Biochemist: The target is subunit IIB of a mannose/fructose/sorbose phosphotransferase system (PTS) transporter from Bacillota. The binder is an antibody Fv.

Target sequence: MIKLLRIDDRLIHGQVAMAWTKSVSADYIIVVDDASANDKMKQMILSLAKPVSTGLDIITSADFLSTFEKRKNQNLMIVTSSPKSAFEIVNAIPGEVDSINIGGLRYAEGKEKVNEYVAITSEDKNYLAKLKESGFKLIMQATPTGKAKIY

Starting design: VH: QVQLQQSGPRLVRPSQTLSLTCAISGDSDSDTAKYRSWIRQSPSRGLEWLGRTNTFFPFANYYAVSVKSRITVNPDTSRNQFTLQLNSVTPEDTALYYCARNGPGGIRRIAFGYWGQGTLVTVSS VL: QSALTQPASVSGSPGQSITISCTGTSSVDIGKHGVSWYQQHPDKAPKVLLYDVSKRPSGVSSRFSGSKSGNTASLTISGLQAEDQADYHCSSRASFSSQVFGGGTKLTVL

Co-folded model of the target and the binder:
Amino acid sequence: MIKLLRIDDRLIHGQVAMAWTKSVSADYIIVVDDASANDKMKQMILSLAKPVSTGLDIITSADFLSTFEKRKNQNLMIVTSSPKSAFEIVNAIPGEVDSINIGGLRYAEGKEKVNEYVAITSEDKNYLAKLKESGFKLIMQATPTGKAKIY
Amino acid sequence: QVQLQQSGPRLVRPSQTLSLTCAISGDSDSDTAKYRSWIRQSPSRGLEWLGRTNTFFPFANYYAVSVKSRITVNPDTSRNQFTLQLNSVTPEDTALYYCARNGPGGIRRIAFGYWGQGTLVTVSS
Amino acid sequence: QSALTQPASVSGSPGQSITISCTGTSSVDIGKHGVSWYQQHPDKAPKVLLYDVSKRPSGVSSRFSGSKSGNTASLTISGLQAEDQADYHCSSRASFSSQVFGGGTKLTVL
């Protein structure tokens, strides 16, 4: 069962990951990020950052459907680094997801600021528009106790 | 307007492969939310969803457990069509086969708004 | 049989309202995923009547309405007409992005 689909360009980090897994009662994390799936150092960093009692898979977008089927009986938190990847995920599992958490997209020069923790490229904006047109509820919320805003 | 036209043989021998084609007109190639399915109907089982494909997301192909080991659904983008291949057929695979495409529910709430005309396939020796 | 249970048949007279139920078994959560409804006349492909429980596609009469309560969805046909005599199917998401249809309901207009 999918408890949360979160866009966060830091993927799994510190107290935010622990707070979200507890808040949504997740026991397994699937990180969908091609760069991390192909980099052992990034995988080690993510493994150290996850809550101790949760499982973790770090995979490419291409492996998502098979991994989802393997973990089907667990309470899943799915984390990915971009709106494009989120769009690919929801198209791999049509009908499974209704809302998407926009948890963090860090500012860099040239990005459009949306709020204090969400800044987007033109590509990000295009994919968020596609998700919105598809009827997904896009919720900007950095932490479970933080204020939620609809994108 | 989206229209689906089916083609393929109506008689298939046991142990052979059932192959059907669905040609699509009026559908946008740029819309990644378009899922294409095969559904069959028989008196004993009613309507039975078999599987789906998507032109832009081949990794989104998914099949019903009952046929998963024998089925392939593939897009053919160059001809605006998609195919069903069902291997090792038996008389139990005799059914009226439909191709279908989702809409208006999109990817959040799957509904089959567009259907082909149906092809009655008989599996017998 | 099917993970969605429908009555085998229902009947009504012209001008009346009838309701067809669709109940999910343990593997189907209608409350979470909703249903779609289809009308099928003899020798014809199914035609979508409703999606997401109660939404009507363009061109479908407002005589067709839908609702849900718990794990049961209902199709209501008001102002029953002779051409409403057909088979009616519900569909929902089964486990893990698969789809399932109910066994169908034959509506007879007397």
């Amino acid at each position: 069962m999918i408890k949360l689909l979160r866009i966060d360009d830091r993927l799994i980090h510190g107290q935010v990951a622990m707070a979200w897994t507890k808040s949504v009662s997740a026991d397994y994390i699937i990180v969908v990020d091609d760069a991390s799936a192909n980099d052992k150092m990034k995988q080690m960093i993510l493994s150290l950052a996850k809550p101790v009692s949760t499982g973790l898979d770090i995979i490419t977008s291409a492996d998502f459907l098979s991994t989802f089927e393997k973990r089907k009986n667990q309470n899943l938190m799915i984390v990915t680094s971009s709106p494009k990847s989120a769009f690919e995920i929801v198209n791999a599992i049509p009908g499974e997801v209704d809302s998407i958490n926009i948890g963090g997209l860090r500012y860099a020069e040239g990005k459009e600021k949306v709020n204090e923790y969400v800044a987007i490229t033109s590509e990000d904006k295009n994919y968020l528009a596609k998700l919105k047109e598809s009827g997904f509820k896009l919720i900007m919320q950095a932490t479970p106790t933080g204020k939620a805003k609809i994108y | 307007q989206v229209q689906l036209q089916q083609s393929g043989p109506r008689l298939v021998r046991p142990s052979q492969t059932l192959s059907l084609t669905c040609a699509i007109s009026g559908d946008s190639d740029s819309d990644t939310a378009k899922y294409r399915s095969w559904i069959r109907q028989s008196p004993s089982r009613g309507l039975e969803w078999l599987g789906r494909t998507n032109t832009f997301f081949p990794f989104a192909n998914y099949y019903a457990v009952s046929v998963k080991s024998r089925i392939t659904v593939n897009p053919d983008t160059s001809r605006n069509q998609f195919t069903l291949q069902l291997n090792s057929v038996t008389p139990e695979d005799t059914a009226l086969y439909y191709c279908a495409r989702n809409g208006p529910g999109g990817i959040r709430r799957i509904a089959f708004g567009y259907w082909g005309q149906g092809t009655l396939v008989t599996v017998s020796s | 049989q099917s993970a969605l249970t429908q009555p085998a048949s229902v009947s009504g007279s012209p001008g009346q309202s009838i309701t067809i139920s669709c109940t999910g078994t343990s593997s189907v959560d209608i409350g979470k995923h909703g249903v779609s409804w289809y009308q099928q006349h003899p020798d014809k492909a199914p035609k979508v009547l409703l999606y997401d429980v109660s939404k009507r596609p363009s061109g479908v009469s407002s005589r067709f309405s839908g609702s849900k309560s718990g794990n049961t969805a209902s199709l209501t046909i008001s102002g029953l007409q002779a051409e409403d005599q057909a088979d009616y199917h519900c569909s929902s998401r089964a486990s893990f992005s698969s789809q399932v249809f109910g066994g169908g309901t034959k509506l007879t207009v007397l």

What does the site look like?

Structural biologist: It spans helices and loops, with nonpolar F68, F87, P94 and F136, polar N91, and acidic E69, E96 and D98. Binder residues carry HC or LC for heavy or light chain, numbered sequentially along each, and unprefixed residues are the target's. All structures and outcomes here are computed, not measured, and real binding may differ.

Biochemist: Each trial is compared with the incumbent, the best design so far. Take HC N61R + HC I107L + LC S97G. HC N61 grazes L65, HC I107 contacts V90, F136 and the G95 backbone, and LC S97 hydrogen-bonds to P94 and E96. Would these swaps hurt binding?

Structural biologist: Yes, they're predicted to hurt badly. No reliable pose emerges. Glycine cannot make serine's side-chain hydrogen bonds, but the blame can't be assigned to any one swap.

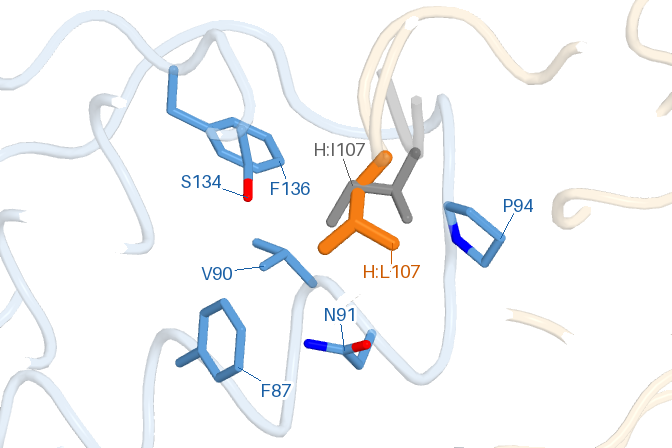
HC I107L near target V90 and F136, with the old side chain gray, the new one orange and target residues blue. Here and below, any dashes link polar atoms that lie close in one sampled model; the text counts only contacts that most of the models share.

Biochemist: HC I107Y + LC R93D + LC S97Y revisits two of those positions, plus LC R93, which lies against G95 and salt-bridges E96. What's the binding outcome?

Structural biologist: A large predicted reduction, again without a dependable pose. Aspartate might be repelled by E96, though either tyrosine could also contribute.

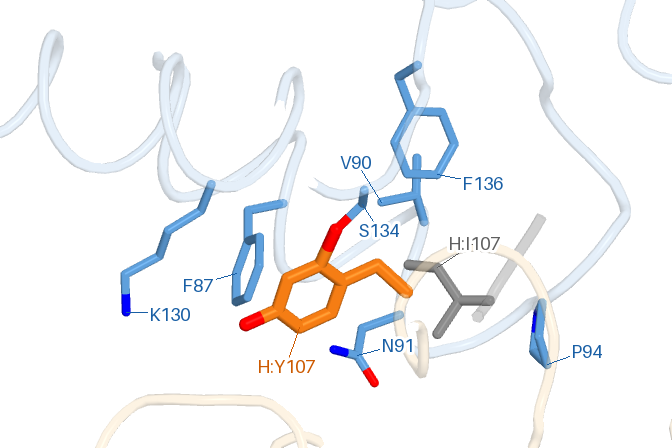
HC I107Y near target F87, V90 and F136.

Biochemist: LC F96 rests against F68 and K72. Briefly, what is the expected effect of LC F96Y?

Structural biologist: It's expected to enhance binding, and it carries forward. The ring contacts F68, E69, I93, P94 and E96, and the tyrosine hydrogen-bonds to E69. Elsewhere, HC Y62 gains a hydrogen bond to the A92 backbone, while LC R93 loses its salt bridge. Tyrosine probably suits a nonpolar patch with an acidic rim.

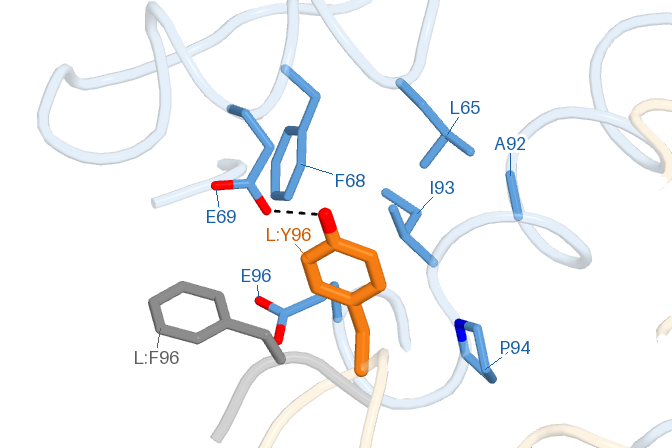
LC F96Y near target F68, E69 and I93, with the old binder laid onto the new pose.

Biochemist: HC F56 leans on F87. Does HC F56I compromise binding relative to the incumbent?

Structural biologist: No, it's a predicted improvement and is kept. Isoleucine touches both F87 and N91, and the HC F57 backbone gains a hydrogen bond to N91. The smaller, branched side chain may let the loop settle closer.

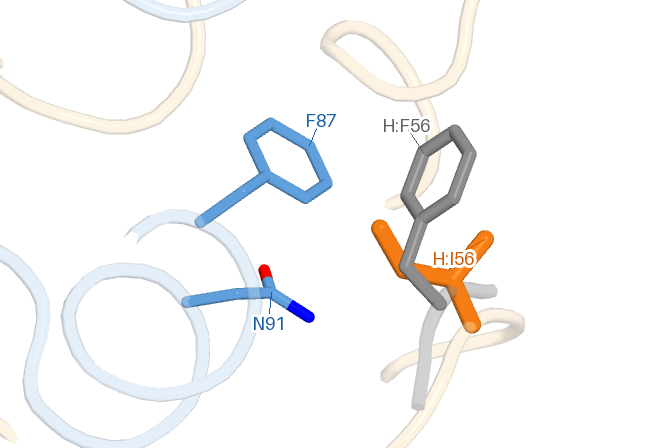
HC F56I beside target F87 and N91.

Biochemist: How would HC I56A, trimming that isoleucine on F87 and N91, change engagement?

Structural biologist: It weakens modelled engagement. Alanine only brushes N91, and HC Y35 and HC F57 lose hydrogen bonds to that residue. The position seems to prefer intermediate bulk, enough to reach F87 but less than phenylalanine.

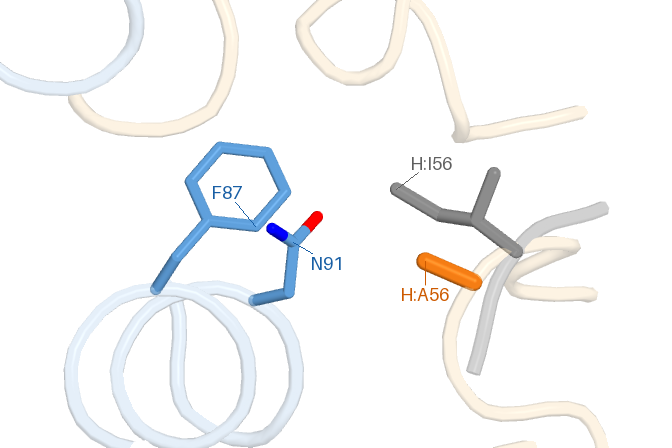
HC I56A beside target F87 and N91.

Biochemist: LC Y96 now nestles among L65, F68, I93, P94 and E96 and hydrogen-bonds to E69. Would LC Y96R hurt binding?

Structural biologist: Yes, it's predicted to hurt severely, and the binder can't be placed with confidence. Nearby acids might seem to invite arginine, but charge apparently cannot replace the ring's packing.

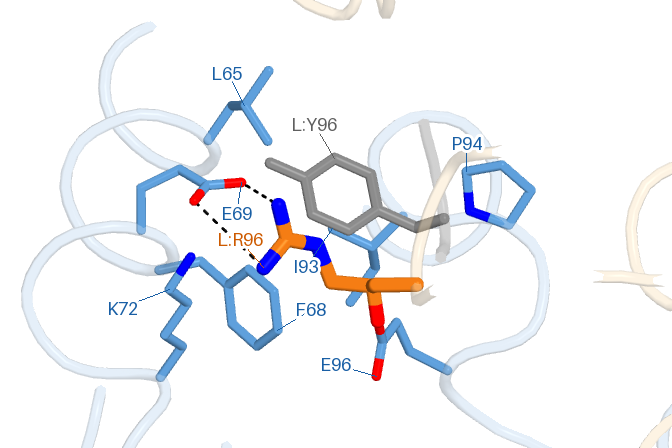
LC Y96R near target F68, E69 and E96.

Biochemist: HC R109 forms a salt bridge with D98. What's the outcome of HC R109K?

Structural biologist: A reduction in predicted binding. Lysine keeps the charge but hardly reaches D98. Arginine's length and forked guanidinium group probably pair better with this carboxylate.

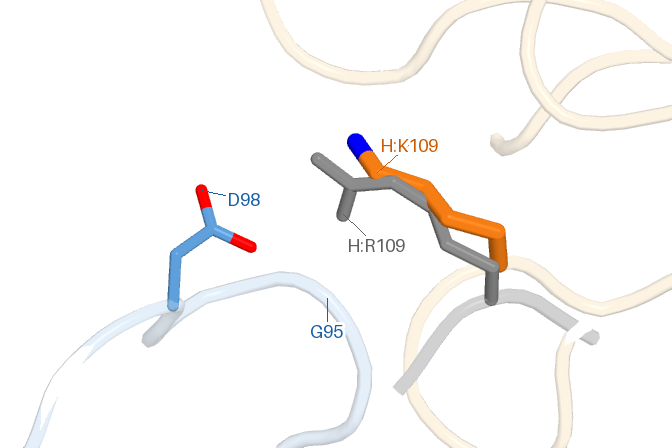
HC R109K near target G95 and D98.

Biochemist: What effect is expected from HC S30M + HC R109G + LC Y96K? HC S30 has no consistent contact, HC R109 pairs with D98, and LC Y96 occupies the patch by F68 and E69.

Structural biologist: It's expected to diminish binding sharply, leaving no trustworthy pose. Losing both the salt bridge and the ring is a plausible cause, given the single swaps at those positions. Methionine's share is unknown.

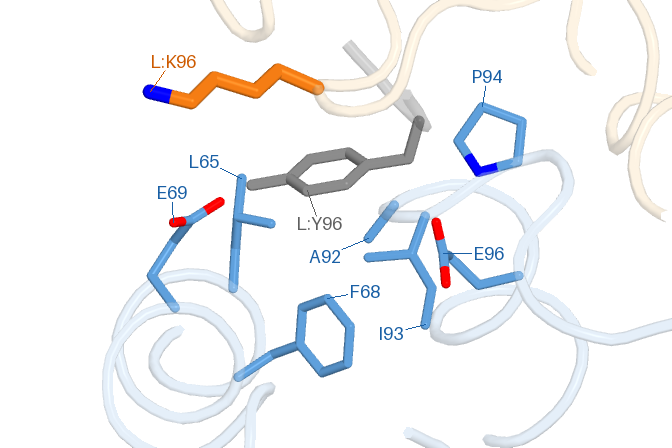
LC Y96K near target F68, E69 and E96, with the variant laid onto the earlier design's pose.

Biochemist: HC N54 just skims N91. Does HC N54R compromise binding?

Structural biologist: Yes, in the prediction it does. Arginine lies against N91 and hydrogen-bonds to it, but HC I56 loses F87 and N91, and the HC F57 backbone bond goes. The long side chain seems to win its contact by displacing its neighbors.

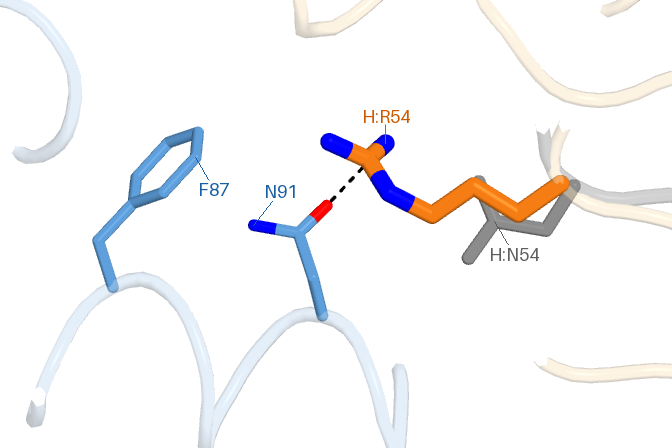
HC N54R beside target F87 and N91.

Biochemist: In the incumbent, HC I107 touches F87, V90, N91 and F136. How would HC I107N change engagement?

Structural biologist: It leaves predicted engagement about unchanged, so isoleucine stays. Asparagine trades the packing for a hydrogen bond to N91, while HC Y35, HC I56 and HC F57 lose contacts there. The contacts don't explain why this costs so little.

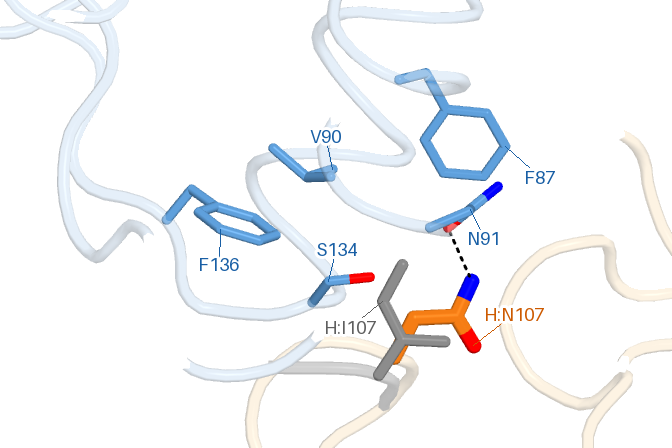
HC I107N near target F87, V90, N91 and F136.

Biochemist: LC K32 salt-bridges E96. Would LC K32H hurt how the binder sticks?

Structural biologist: Yes, it's predicted to hurt. Histidine makes only glancing contact with G95 and D98. Being shorter and mostly neutral, it is probably a poor substitute for lysine opposite E96.

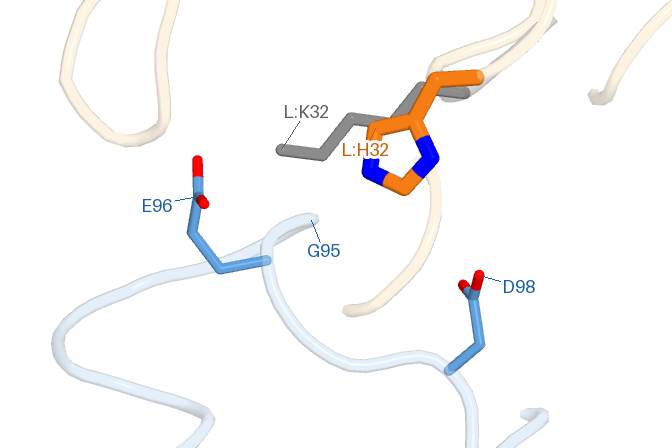
LC K32H near target G95, E96 and D98.

Biochemist: Back to LC Y96, with its ring by F68 and its hydrogen bond to E69. What's the binding outcome of LC Y96W?

Structural biologist: A computed reduction. Tryptophan keeps L65, F68, I93 and E96 but loses E69 and P94, and the LC K32 salt bridge disappears. Aromatic character alone seems insufficient, since tyrosine, with its hydroxyl, outranks both phenylalanine and tryptophan.

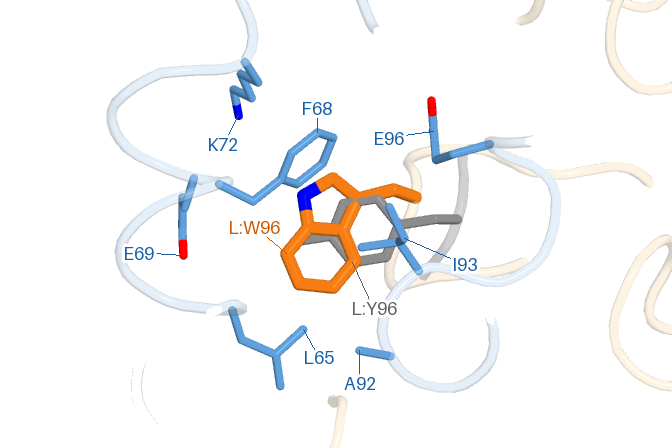
LC Y96W near target L65, F68, E69 and I93.

Biochemist: Consider HC F57Y + LC H33Y + LC R93L. HC F57 contacts S61, A62 and E88, with its backbone bonded to N91. LC H33 grazes G95 and E96, and LC R93 lies on P94 and G95, hydrogen-bonding to the P94 backbone. In short, what's the expected effect?

Structural biologist: Binding is expected to improve, and all three swaps carry forward. HC Y57 hydrogen-bonds to S61 while keeping E88 and N91. LC Y33 settles against G95 and E96, hydrogen-bonding to the latter, whereas LC L93 only brushes P94 and G95. The new hydroxyls may explain the gain, but no swap is tested alone.

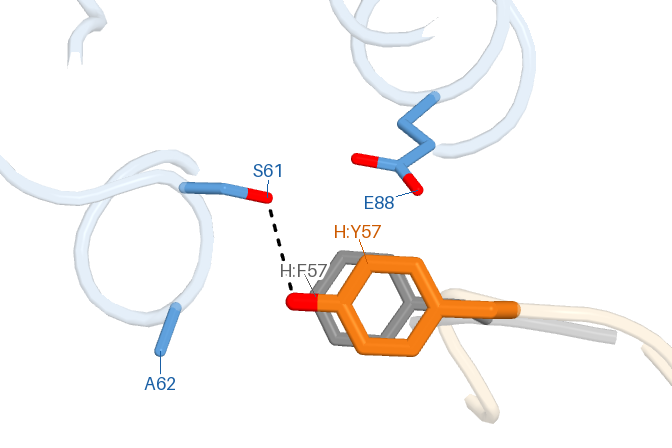
HC F57Y beside target S61, A62 and E88.

Biochemist: HC R52 now has only marginal contact with P94. Does HC R52L compromise binding?

Structural biologist: No, it's predicted to roughly match the incumbent, which stays. Leucine makes no lasting contact, and nearby hydrogen bonds are both gained and lost. The arginine probably contributes little here.

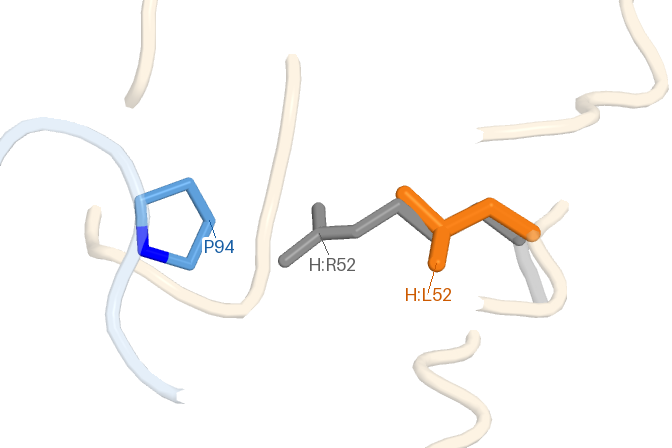
HC R52L near target P94.

Biochemist: HC I107 now touches S134 as well as F87, V90, N91 and F136. How would HC I107N change engagement in this incumbent?

Structural biologist: Modelled engagement is again about unchanged, and isoleucine is retained. This time asparagine merely grazes S134, while HC Y57 gains contacts and HC P58 loses some. The position appears more tolerant than its packing suggests.

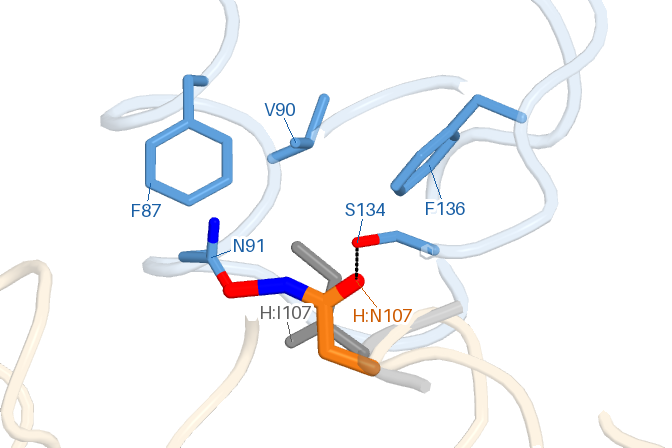
HC I107N near target V90, N91, S134 and F136.

Biochemist: Which design comes out best overall?

Structural biologist: The one carrying HC F56I + HC F57Y + LC H33Y + LC R93L + LC F96Y. It ranks far above the start in predicted binding, with a confidently modelled interface.

Final design: VH: QVQLQQSGPRLVRPSQTLSLTCAISGDSDSDTAKYRSWIRQSPSRGLEWLGRTNTIYPFANYYAVSVKSRITVNPDTSRNQFTLQLNSVTPEDTALYYCARNGPGGIRRIAFGYWGQGTLVTVSS VL: QSALTQPASVSGSPGQSITISCTGTSSVDIGKYGVSWYQQHPDKAPKVLLYDVSKRPSGVSSRFSGSKSGNTASLTISGLQAEDQADYHCSSLASYSSQVFGGGTKLTVL

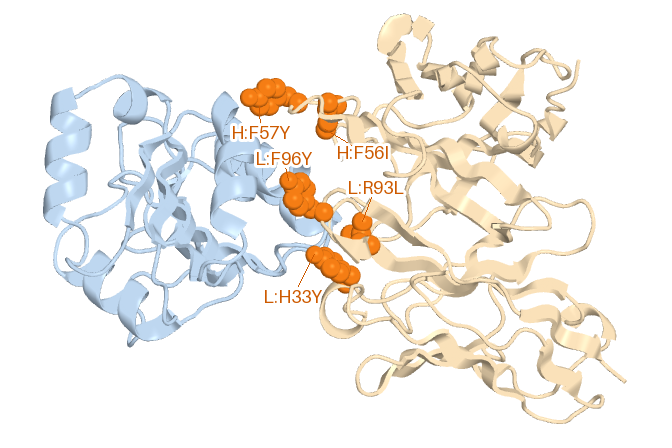
The whole final complex, with the target pale blue, the binder pale orange and side chains that differ from the start as orange spheres.

Biochemist: So what does this target want from a binder?

Structural biologist: The predictions favor tyrosine at LC 96, packing by F68 and bonding to E69, and a medium-sized nonpolar side chain at HC 56 against F87. They favor long, positive side chains opposite the acidic loop: arginine at HC 109 for D98 and lysine at LC 32 for E96. Tyrosines at HC 57 and LC 33 are supported only as a set with LC L93. HC Y35 on N91, HC R108 on D98 and HC I110 on P94 also line the modelled interface, though no trial varies them.

HC 52 tolerates leucine and HC 107 tolerates asparagine. The predictions argue against a positive charge or tryptophan at LC 96, alanine at HC 56, arginine at HC 54, and shortening HC R109 or LC K32. Replacing LC S97 warrants caution too, although that evidence comes only from combined swaps.